The target is a beta/gamma crystallin 'Greek key' domain-containing protein from Micromonosporaceae.

Target sequence: MRTILAKTTLILAGTAALIGLGATGASAAPTAQAAVADSPLTLGEHQSLSGSTWDYRSTNRAINPEDEASSAYNHSSVAWVLYQHDNFEGRRYCLKPGQRISNLHDSRWDFGDKISSVQRLGVTSCNGYPTF

Starting nanobody (VHH), numbered sequentially along the chain: DVQLVESGGGLVQAGGSLGLSCAASGTISNIRRMGWYRQAPGKQREMVATSFSGLIPVYADSAKGRFTISRDNAKNTVYLQMNSLKPEDTAVYYCNYGILTTSNRSDSYWGQGTQVTVSS

Structure prediction before any mutation:
Amino acid sequence: MRTILAKTTLILAGTAALIGLGATGASAAPTAQAAVADSPLTLGEHQSLSGSTWDYRSTNRAINPEDEASSAYNHSSVAWVLYQHDNFEGRRYCLKPGQRISNLHDSRWDFGDKISSVQRLGVTSCNGYPTF
Amino acid sequence: DVQLVESGGGLVQAGGSLGLSCAASGTISNIRRMGWYRQAPGKQREMVATSFSGLIPVYADSAKGRFTISRDNAKNTVYLQMNSLKPEDTAVYYCNYGILTTSNRSDSYWGQGTQVTVSS
């Protein structure tokens, strides 16, 4: 009897609403509810952020310039998704908090000079997205 | 026009230490990042350490635990303390500054480099 109640409580607390599942929210996740004052996502023109760079602190459906990034560094406390096309379309990769990619052109990803939109997830997990 | 001048390079025996510095010309504000890169003969230039404004420094795996980047904001100067040097640290070391031109974009500037040679 008590064992059943404990399991029921855990199930409720563990409702797959684990908001972090984000899987269903991923398709709708381009919300602009970015945290003010969090550290940015930085995209860089050249490898290892050695050229011009651009900082993003909130979701941006059409970055300018687009198709320029060869490196990326997620300085923020949350995950970001980098998309091939405007409006969060096309190929995508999630960049975990603190993760950096020195060379987006690496054959593992072939994502250099392709990023056109960026989405701030507001959670630390990349679950539901392909990762680097 | 921004000019960066490295100093502190030289010849040192393996296991030794060397301190590099890089100063920017004139008074410069709004520096987004200061970093050190190196290029050994026949190799591509690689990041060694980068200091972003307000963030914990980033190091290449080869530098972690041996090298320390620091900066003096009043002098617009970045330093690289290199300890436990190895022959494979032999390279030309370049400083690189990213200076904000807008609220979110920085442009890149390079020094001319300073030679570090570590003898065995």

All structures here are modelled, and every effect on binding is a prediction, not a measurement.

## Trial 1: R32A/F52Y/V58L

In the binder's CDR1, R32 forms a salt bridge with target D55. In CDR2, F52 lies against target L49, Y73 and H75, and V58 against target Y73 and R100. Should these substitutions be adopted, the target is predicted to be held far more weakly. A32 makes no lasting contact, while Y52 and L58 keep only target H75. Losing both a charge pair and nonpolar packing probably explains the drop.

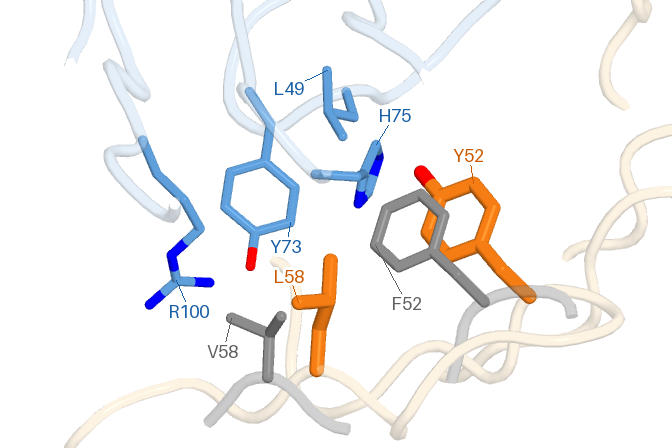
F52Y and V58L near target L49, Y73, H75 and R100, with old side chains gray, new ones orange and target residues blue. Here and below, any dashes link polar atoms that lie close in one sampled model; only those that persist from model to model count as bonds in the text.

## Trial 2: R105I/S106Y

In CDR3, R105 rests on target W54, and S106 hydrogen-bonds to target T53, including a backbone-to-backbone bond. This variant is predicted to bind far less tightly than the starting design. No reliable pose emerges. A bulky tyrosine may fit poorly where the two backbones meet, though the substitutions cannot be separated.

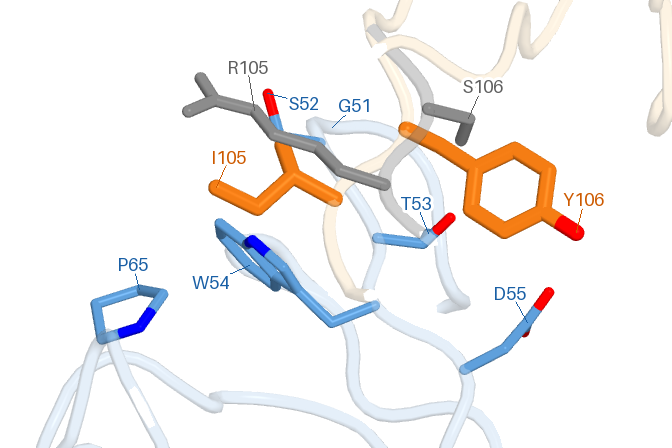
S106Y and R105I laid onto the earlier pose, near target T53, W54 and D55.

## Trial 3: L55H/V58I/Y59R

All three sit in CDR2: L55 contacts target H75, V58 contacts target Y73 and R100, and Y59 only grazes that arginine. Together the substitutions are predicted to help binding, and the variant becomes the current lead.

H55 reaches target S39 as well as H75, while I58 and R59 keep their predecessors' partners. Binder F52 gains target T42, and binder R33 loses a hydrogen bond to target T53. A polar ring may suit the serine and histidine better than leucine does, but no single substitution can be credited.

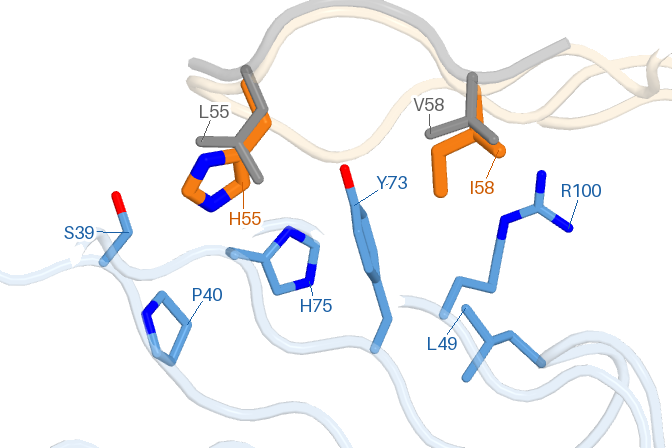
L55H and V58I near target S39, Y73, H75 and R100.

## Trial 4: R33I/S108Q

R33 in CDR1 hydrogen-bonds to the backbone of target L49 and G51. S108 in CDR3 bonds to the backbone of target S50 and sits against G51. In the modelled complex, this pair reduces affinity relative to the current lead.

The pose shifts, and I33 only brushes target T53. Q108 takes over the bonds to target L49 and G51, but binder F52 loses target T42 and binder S106 loses a bond to target T53. Glutamine apparently cannot make up for the arginine.

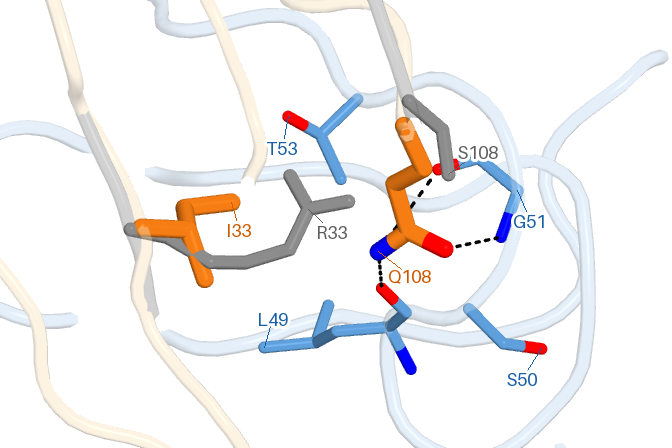
S108Q and R33I near target L49, S50, G51 and T53, with the old binder laid onto the new pose.

## Trial 5: R33T/I58V/N96V

R33 bonds to the target's L49 and G51 backbone, I58 contacts target Y73 and R100, and N96 in CDR3 skims target L49 and S50. Introducing these substitutions lowers predicted affinity.

V58 keeps both partners, but T33 and V96 have none. The pose moves, taking binder F52 off target T42 and L49, and a new bond from binder R105 to target S52 does not compensate. Threonine is probably too short to reach the backbone that R33 holds.

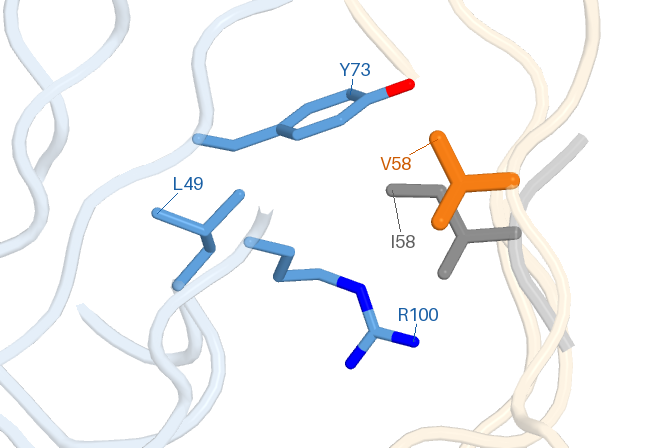
I58V near target L49, Y73 and R100.

## Trial 6: H55Y/N104Y/R105D

Binder H55 touches target S39 and H75. In CDR3, N104 lies against target D55 and hydrogen-bonds to its backbone, while R105 rests on target W54. In short, the prediction is much worse, with no dependable pose. Aspartate at 105 could be repelled by target D55, and either tyrosine could crowd its site.

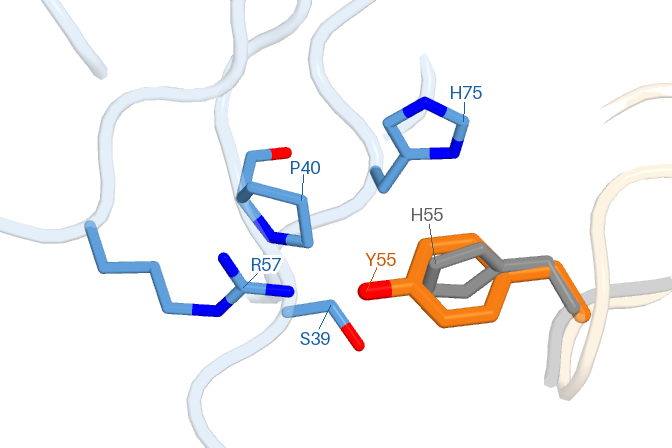
H55Y laid onto the earlier pose, near target S39, P40, R57 and H75.

## Trial 7: R32K/H55L/N104S

R32 pairs with target D55, though it also lies near the like-charged target R57. H55 touches target S39 and H75, and N104 bonds to the backbone of target D55. With these substitutions, the expected hold on the target is far weaker.

K32 keeps the salt bridge, but L55 gives up target S39. S104 retains the backbone-to-backbone bond and loses the additional one, probably supplied by asparagine's amide. These modest losses only partly explain so large a fall.

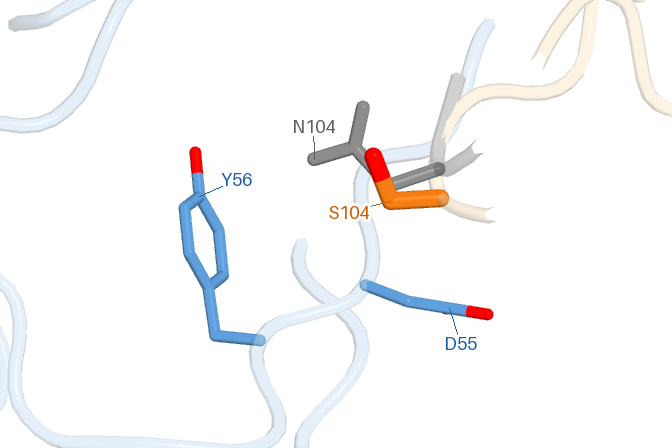
N104S beside target D55 and Y56.

## Trial 8: F52I/N104Y

Binder F52 lies against target T42, L49 and H75, while N104 bonds to the backbone of target D55. The variant is computed to bind much less tightly than the current lead.

I52 trades target T42 and L49 for Y73. Y104 adds packing on target W54 but, like serine, keeps only the backbone-to-backbone bond. The extra aromatic contact seems a poor exchange for asparagine's hydrogen bond and phenylalanine's broad face.

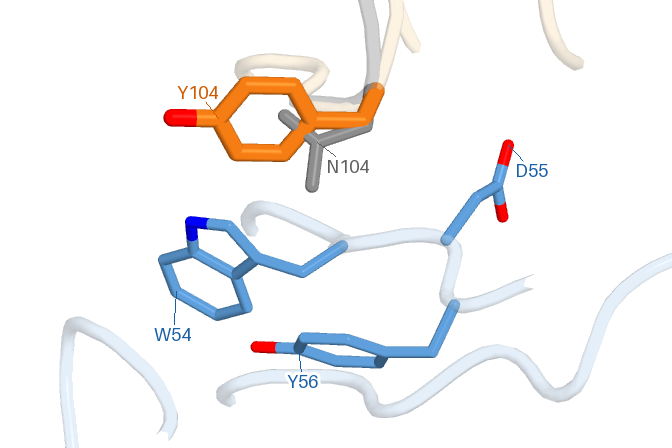
N104Y beside target W54, D55 and Y56.

## Trial 9: I56S

Binder I56, in CDR2, has no persistent contact with the target. Serine here leaves predicted binding about the same, and the current lead stays. S56 makes no contact either, which probably explains the tolerance. Binder F52 loses target T42, suggesting that this contact is dispensable.

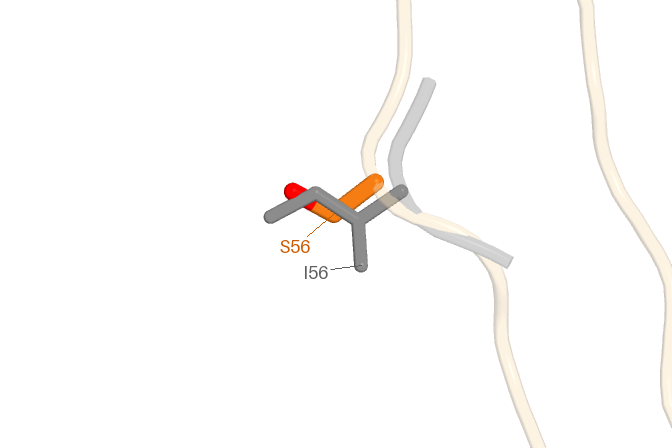
I56S, with no target residue close enough to draw.

## Trial 10: R33T/H55S/N104V

R33 holds the target's L49 and G51 backbone, H55 touches target S39 and H75, and N104 bonds to target D55. For the modelled complex, this combination is affinity-reducing.

T33 again has no partner, S55 hardly reaches its two, and V104 keeps only the backbone-to-backbone bond. Binder Y37 gains a bond to the backbone of target L49 and binder F52 picks up target Y73, but these apparently cannot offset three weakened sites.

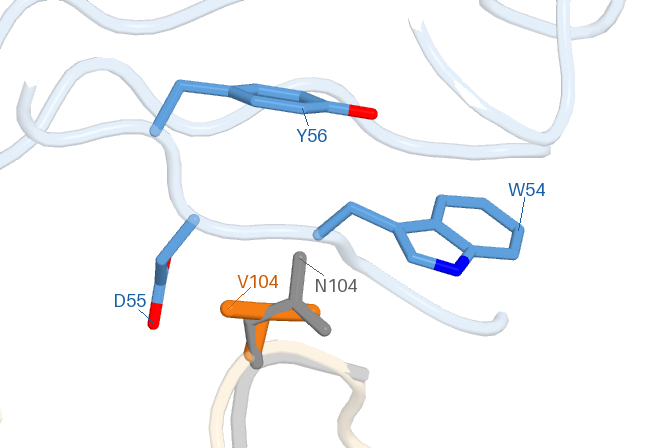
N104V beside target W54, D55 and Y56.

## Trial 11: R33E/D107E

R33 bonds to the target's L49 and G51 backbone, and D107 in CDR3 hydrogen-bonds to target S52. Introducing the two glutamates sharply lowers predicted affinity, and the model finds no convincing pose. Arginine can donate hydrogen bonds to backbone carbonyls, whereas glutamate would likely repel them. The longer acid at 107 may also contribute.

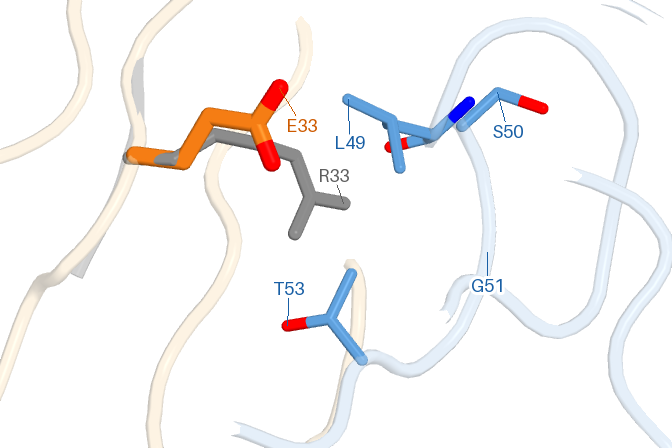
R33E laid onto the earlier pose, near target L49, S50, G51 and T53.

## Trial 12: L100R

Binder L100, in CDR3, makes no lasting target contact. In a word, the prediction is better, and L100R joins the current lead.

The binder's new arginine makes no lasting contact either, and binder S106 loses one bond to target T53 while keeping the backbone pairing. The contacts do not explain the gain. An effect on loop shape or overall charge is possible.

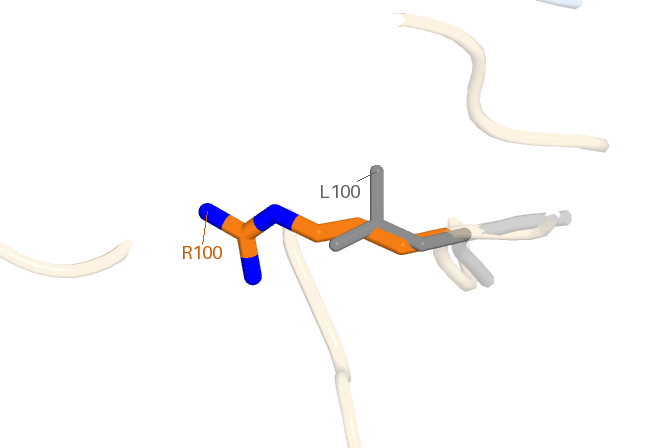
L100R, with no target residue near enough to draw.

## Trial 13: R59K/S106D/S108D

Binder R59 now makes a backbone hydrogen bond to target R100. S106 pairs with the backbone of target T53, and S108 contacts target S50 and G51. Should these substitutions be made, the target is predicted to be held far more loosely, with no trustworthy pose. Aspartates on both sides of binder D107 make an acidic run that probably sits badly against the target's backbone carbonyls.

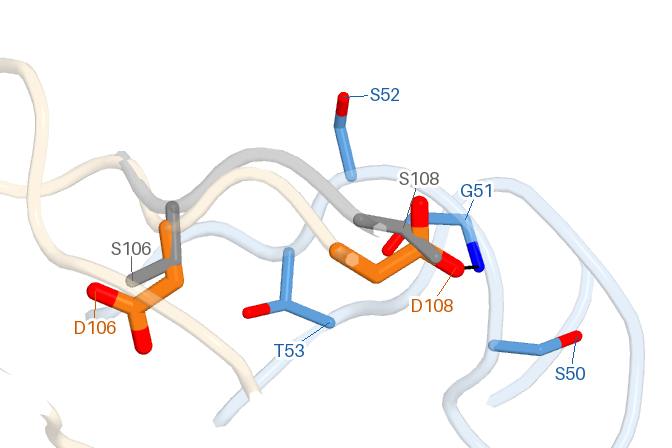
S108D and S106D near target S50, G51, S52 and T53.

## Trial 14: R32W/I58M/S108L

R32 forms the salt bridge to target D55, I58 contacts target Y73 and R100, and S108 sits against target S50 and G51. This variant is expected to bind far less tightly than the current lead, and its pose is uncertain. Tryptophan cannot supply the charge pair, and leucine may be too bulky beside the glycine. Methionine's share is unknown.

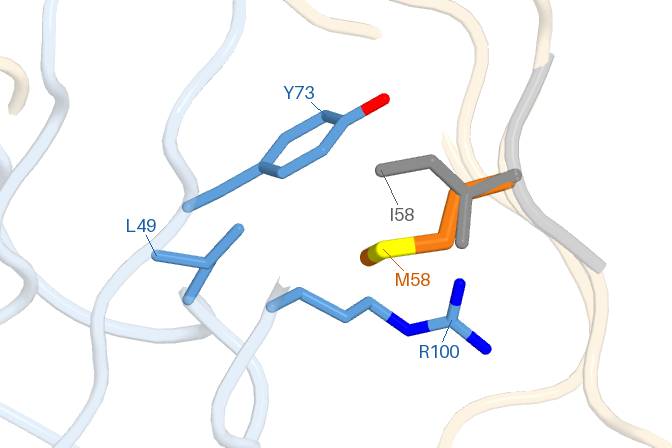
I58M laid onto the earlier pose, near target L49, Y73 and R100.

## Trial 15: S106H/D107Y/S108D

These consecutive CDR3 residues hydrogen-bond to target T53, S52 and S50, respectively. Replacing all three is predicted to hurt binding severely, and no reliable pose remains. The chains run close together here, so two rings and a relocated charge plausibly disrupt their pairing.

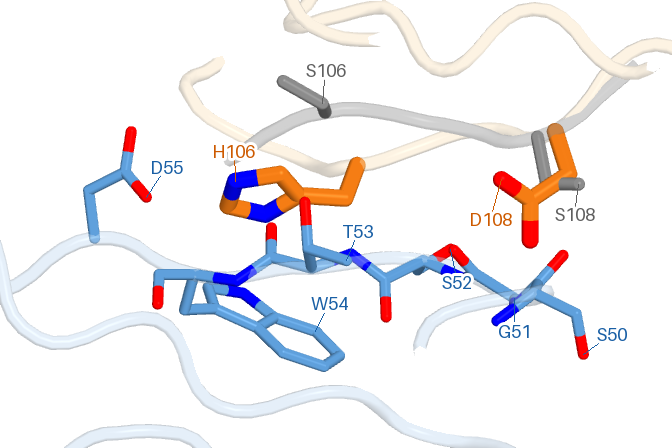
S106H and S108D laid onto the earlier pose, along target S50 to D55.

## Trial 16: F52Y

Binder F52 lies against target T42, L49 and H75. In the modelled complex, adding a hydroxyl to its ring greatly reduces affinity.

Y52 keeps target L49 and H75 and exchanges T42 for Y73, while binder R32 gains a hydrogen bond to target H75. These contacts do not account for the loss, but burying a hydroxyl near leucine may be costly. F52Y could thus explain much of trial 1.

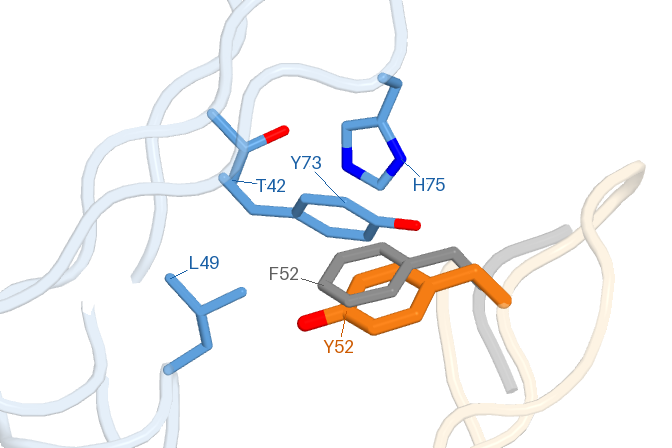
F52Y among target T42, L49, Y73 and H75.

## Trial 17: I56S/S108A

Binder I56 has no regular target partner, while S108 bonds to the backbone of target S50 and sits against G51. Introducing the pair raises predicted affinity, and both enter the current lead.

S56 remains out of contact, and binder F52 loses target T42. A108 keeps target G51 and gives up the hydrogen bond, but binder R33 now bonds to the backbone of target S50. Since I56S alone is neutral in an earlier lead, S108A is the likelier cause, perhaps by freeing that backbone for the arginine.

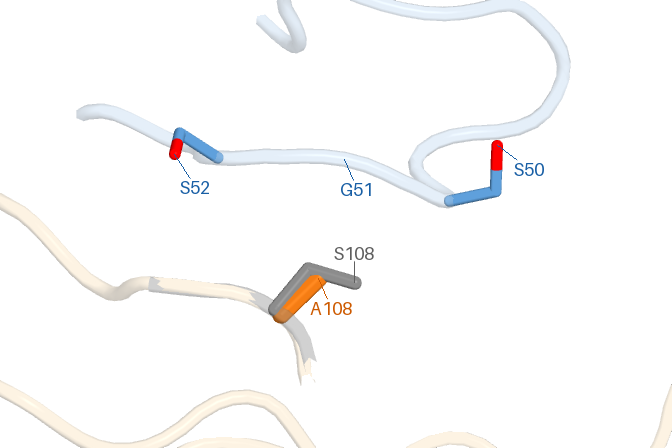
S108A beside target S50, G51 and S52.

## Trial 18: H55W/R105N

Binder H55 now hydrogen-bonds to target S39 and contacts H75, while R105 rests on target W54. The predicted verdict is far worse.

W55 keeps target S39 but trades H75 for P40, and N105 still touches target W54. Binder S106 regains a bond to target T53, while binder N104 loses one to the backbone of target D55. The larger ring may fit poorly, or the shorter residue at 105 may unsettle its neighbor.

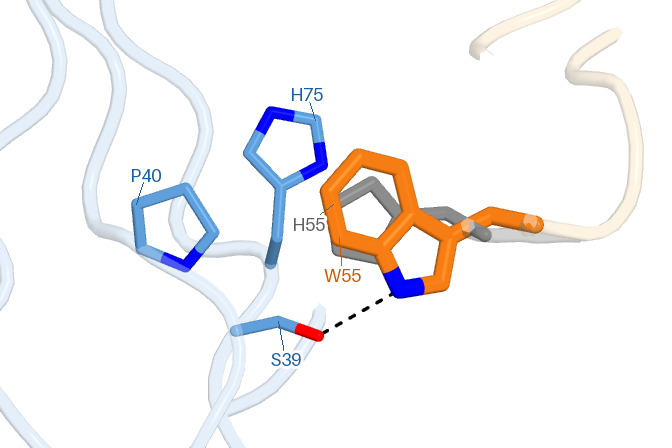
H55W near target S39, P40 and H75.

## What this target wants

The best design, from trial 17, carries L55H/I56S/V58I/Y59R/L100R/S108A. It is predicted to bind far better than the start, with a confidently modelled interface.

Final sequence: DVQLVESGGGLVQAGGSLGLSCAASGTISNIRRMGWYRQAPGKQREMVATSFSGHSPIRADSAKGRFTISRDNAKNTVYLQMNSLKPEDTAVYYCNYGIRTTSNRSDAYWGQGTQVTVSS

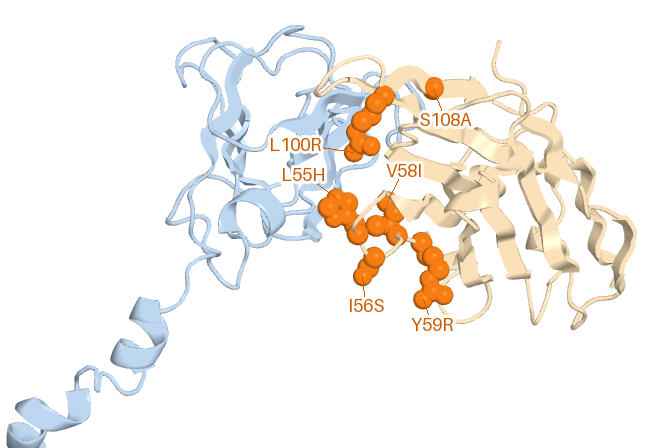
The final complex, with the target pale blue, the binder pale orange and side chains that differ from the start as orange spheres.

The predictions favor a CDR3 that runs closely along target S50 to D55. Binder N104 and S106 pair with the backbone of target D55 and T53, R105 covers target W54, D107 bonds to target S52, and a small A108 fits against target G51. In CDR1, they favor R32 for the salt bridge to target D55 and R33 as a long hydrogen-bond donor to the target's L49 to G51 backbone. Binder Y37, N96 and W110 also contact target S50, though the two aromatics are untested.

In CDR2, the predictions favor phenylalanine at 52 against target L49 and H75, histidine at 55 against target S39 and H75, and a branched nonpolar residue such as isoleucine at 58 against target Y73 and R100. Away from direct contact, binder position 56 tolerates serine, and arginine is preferred to leucine at 100.

The clearest substitution to avoid is F52Y. The predictions also disfavor replacing binder R32, R33 or N104, and adding bulk or further acidic residues across binder positions 104 to 108, although that evidence comes from combined substitutions.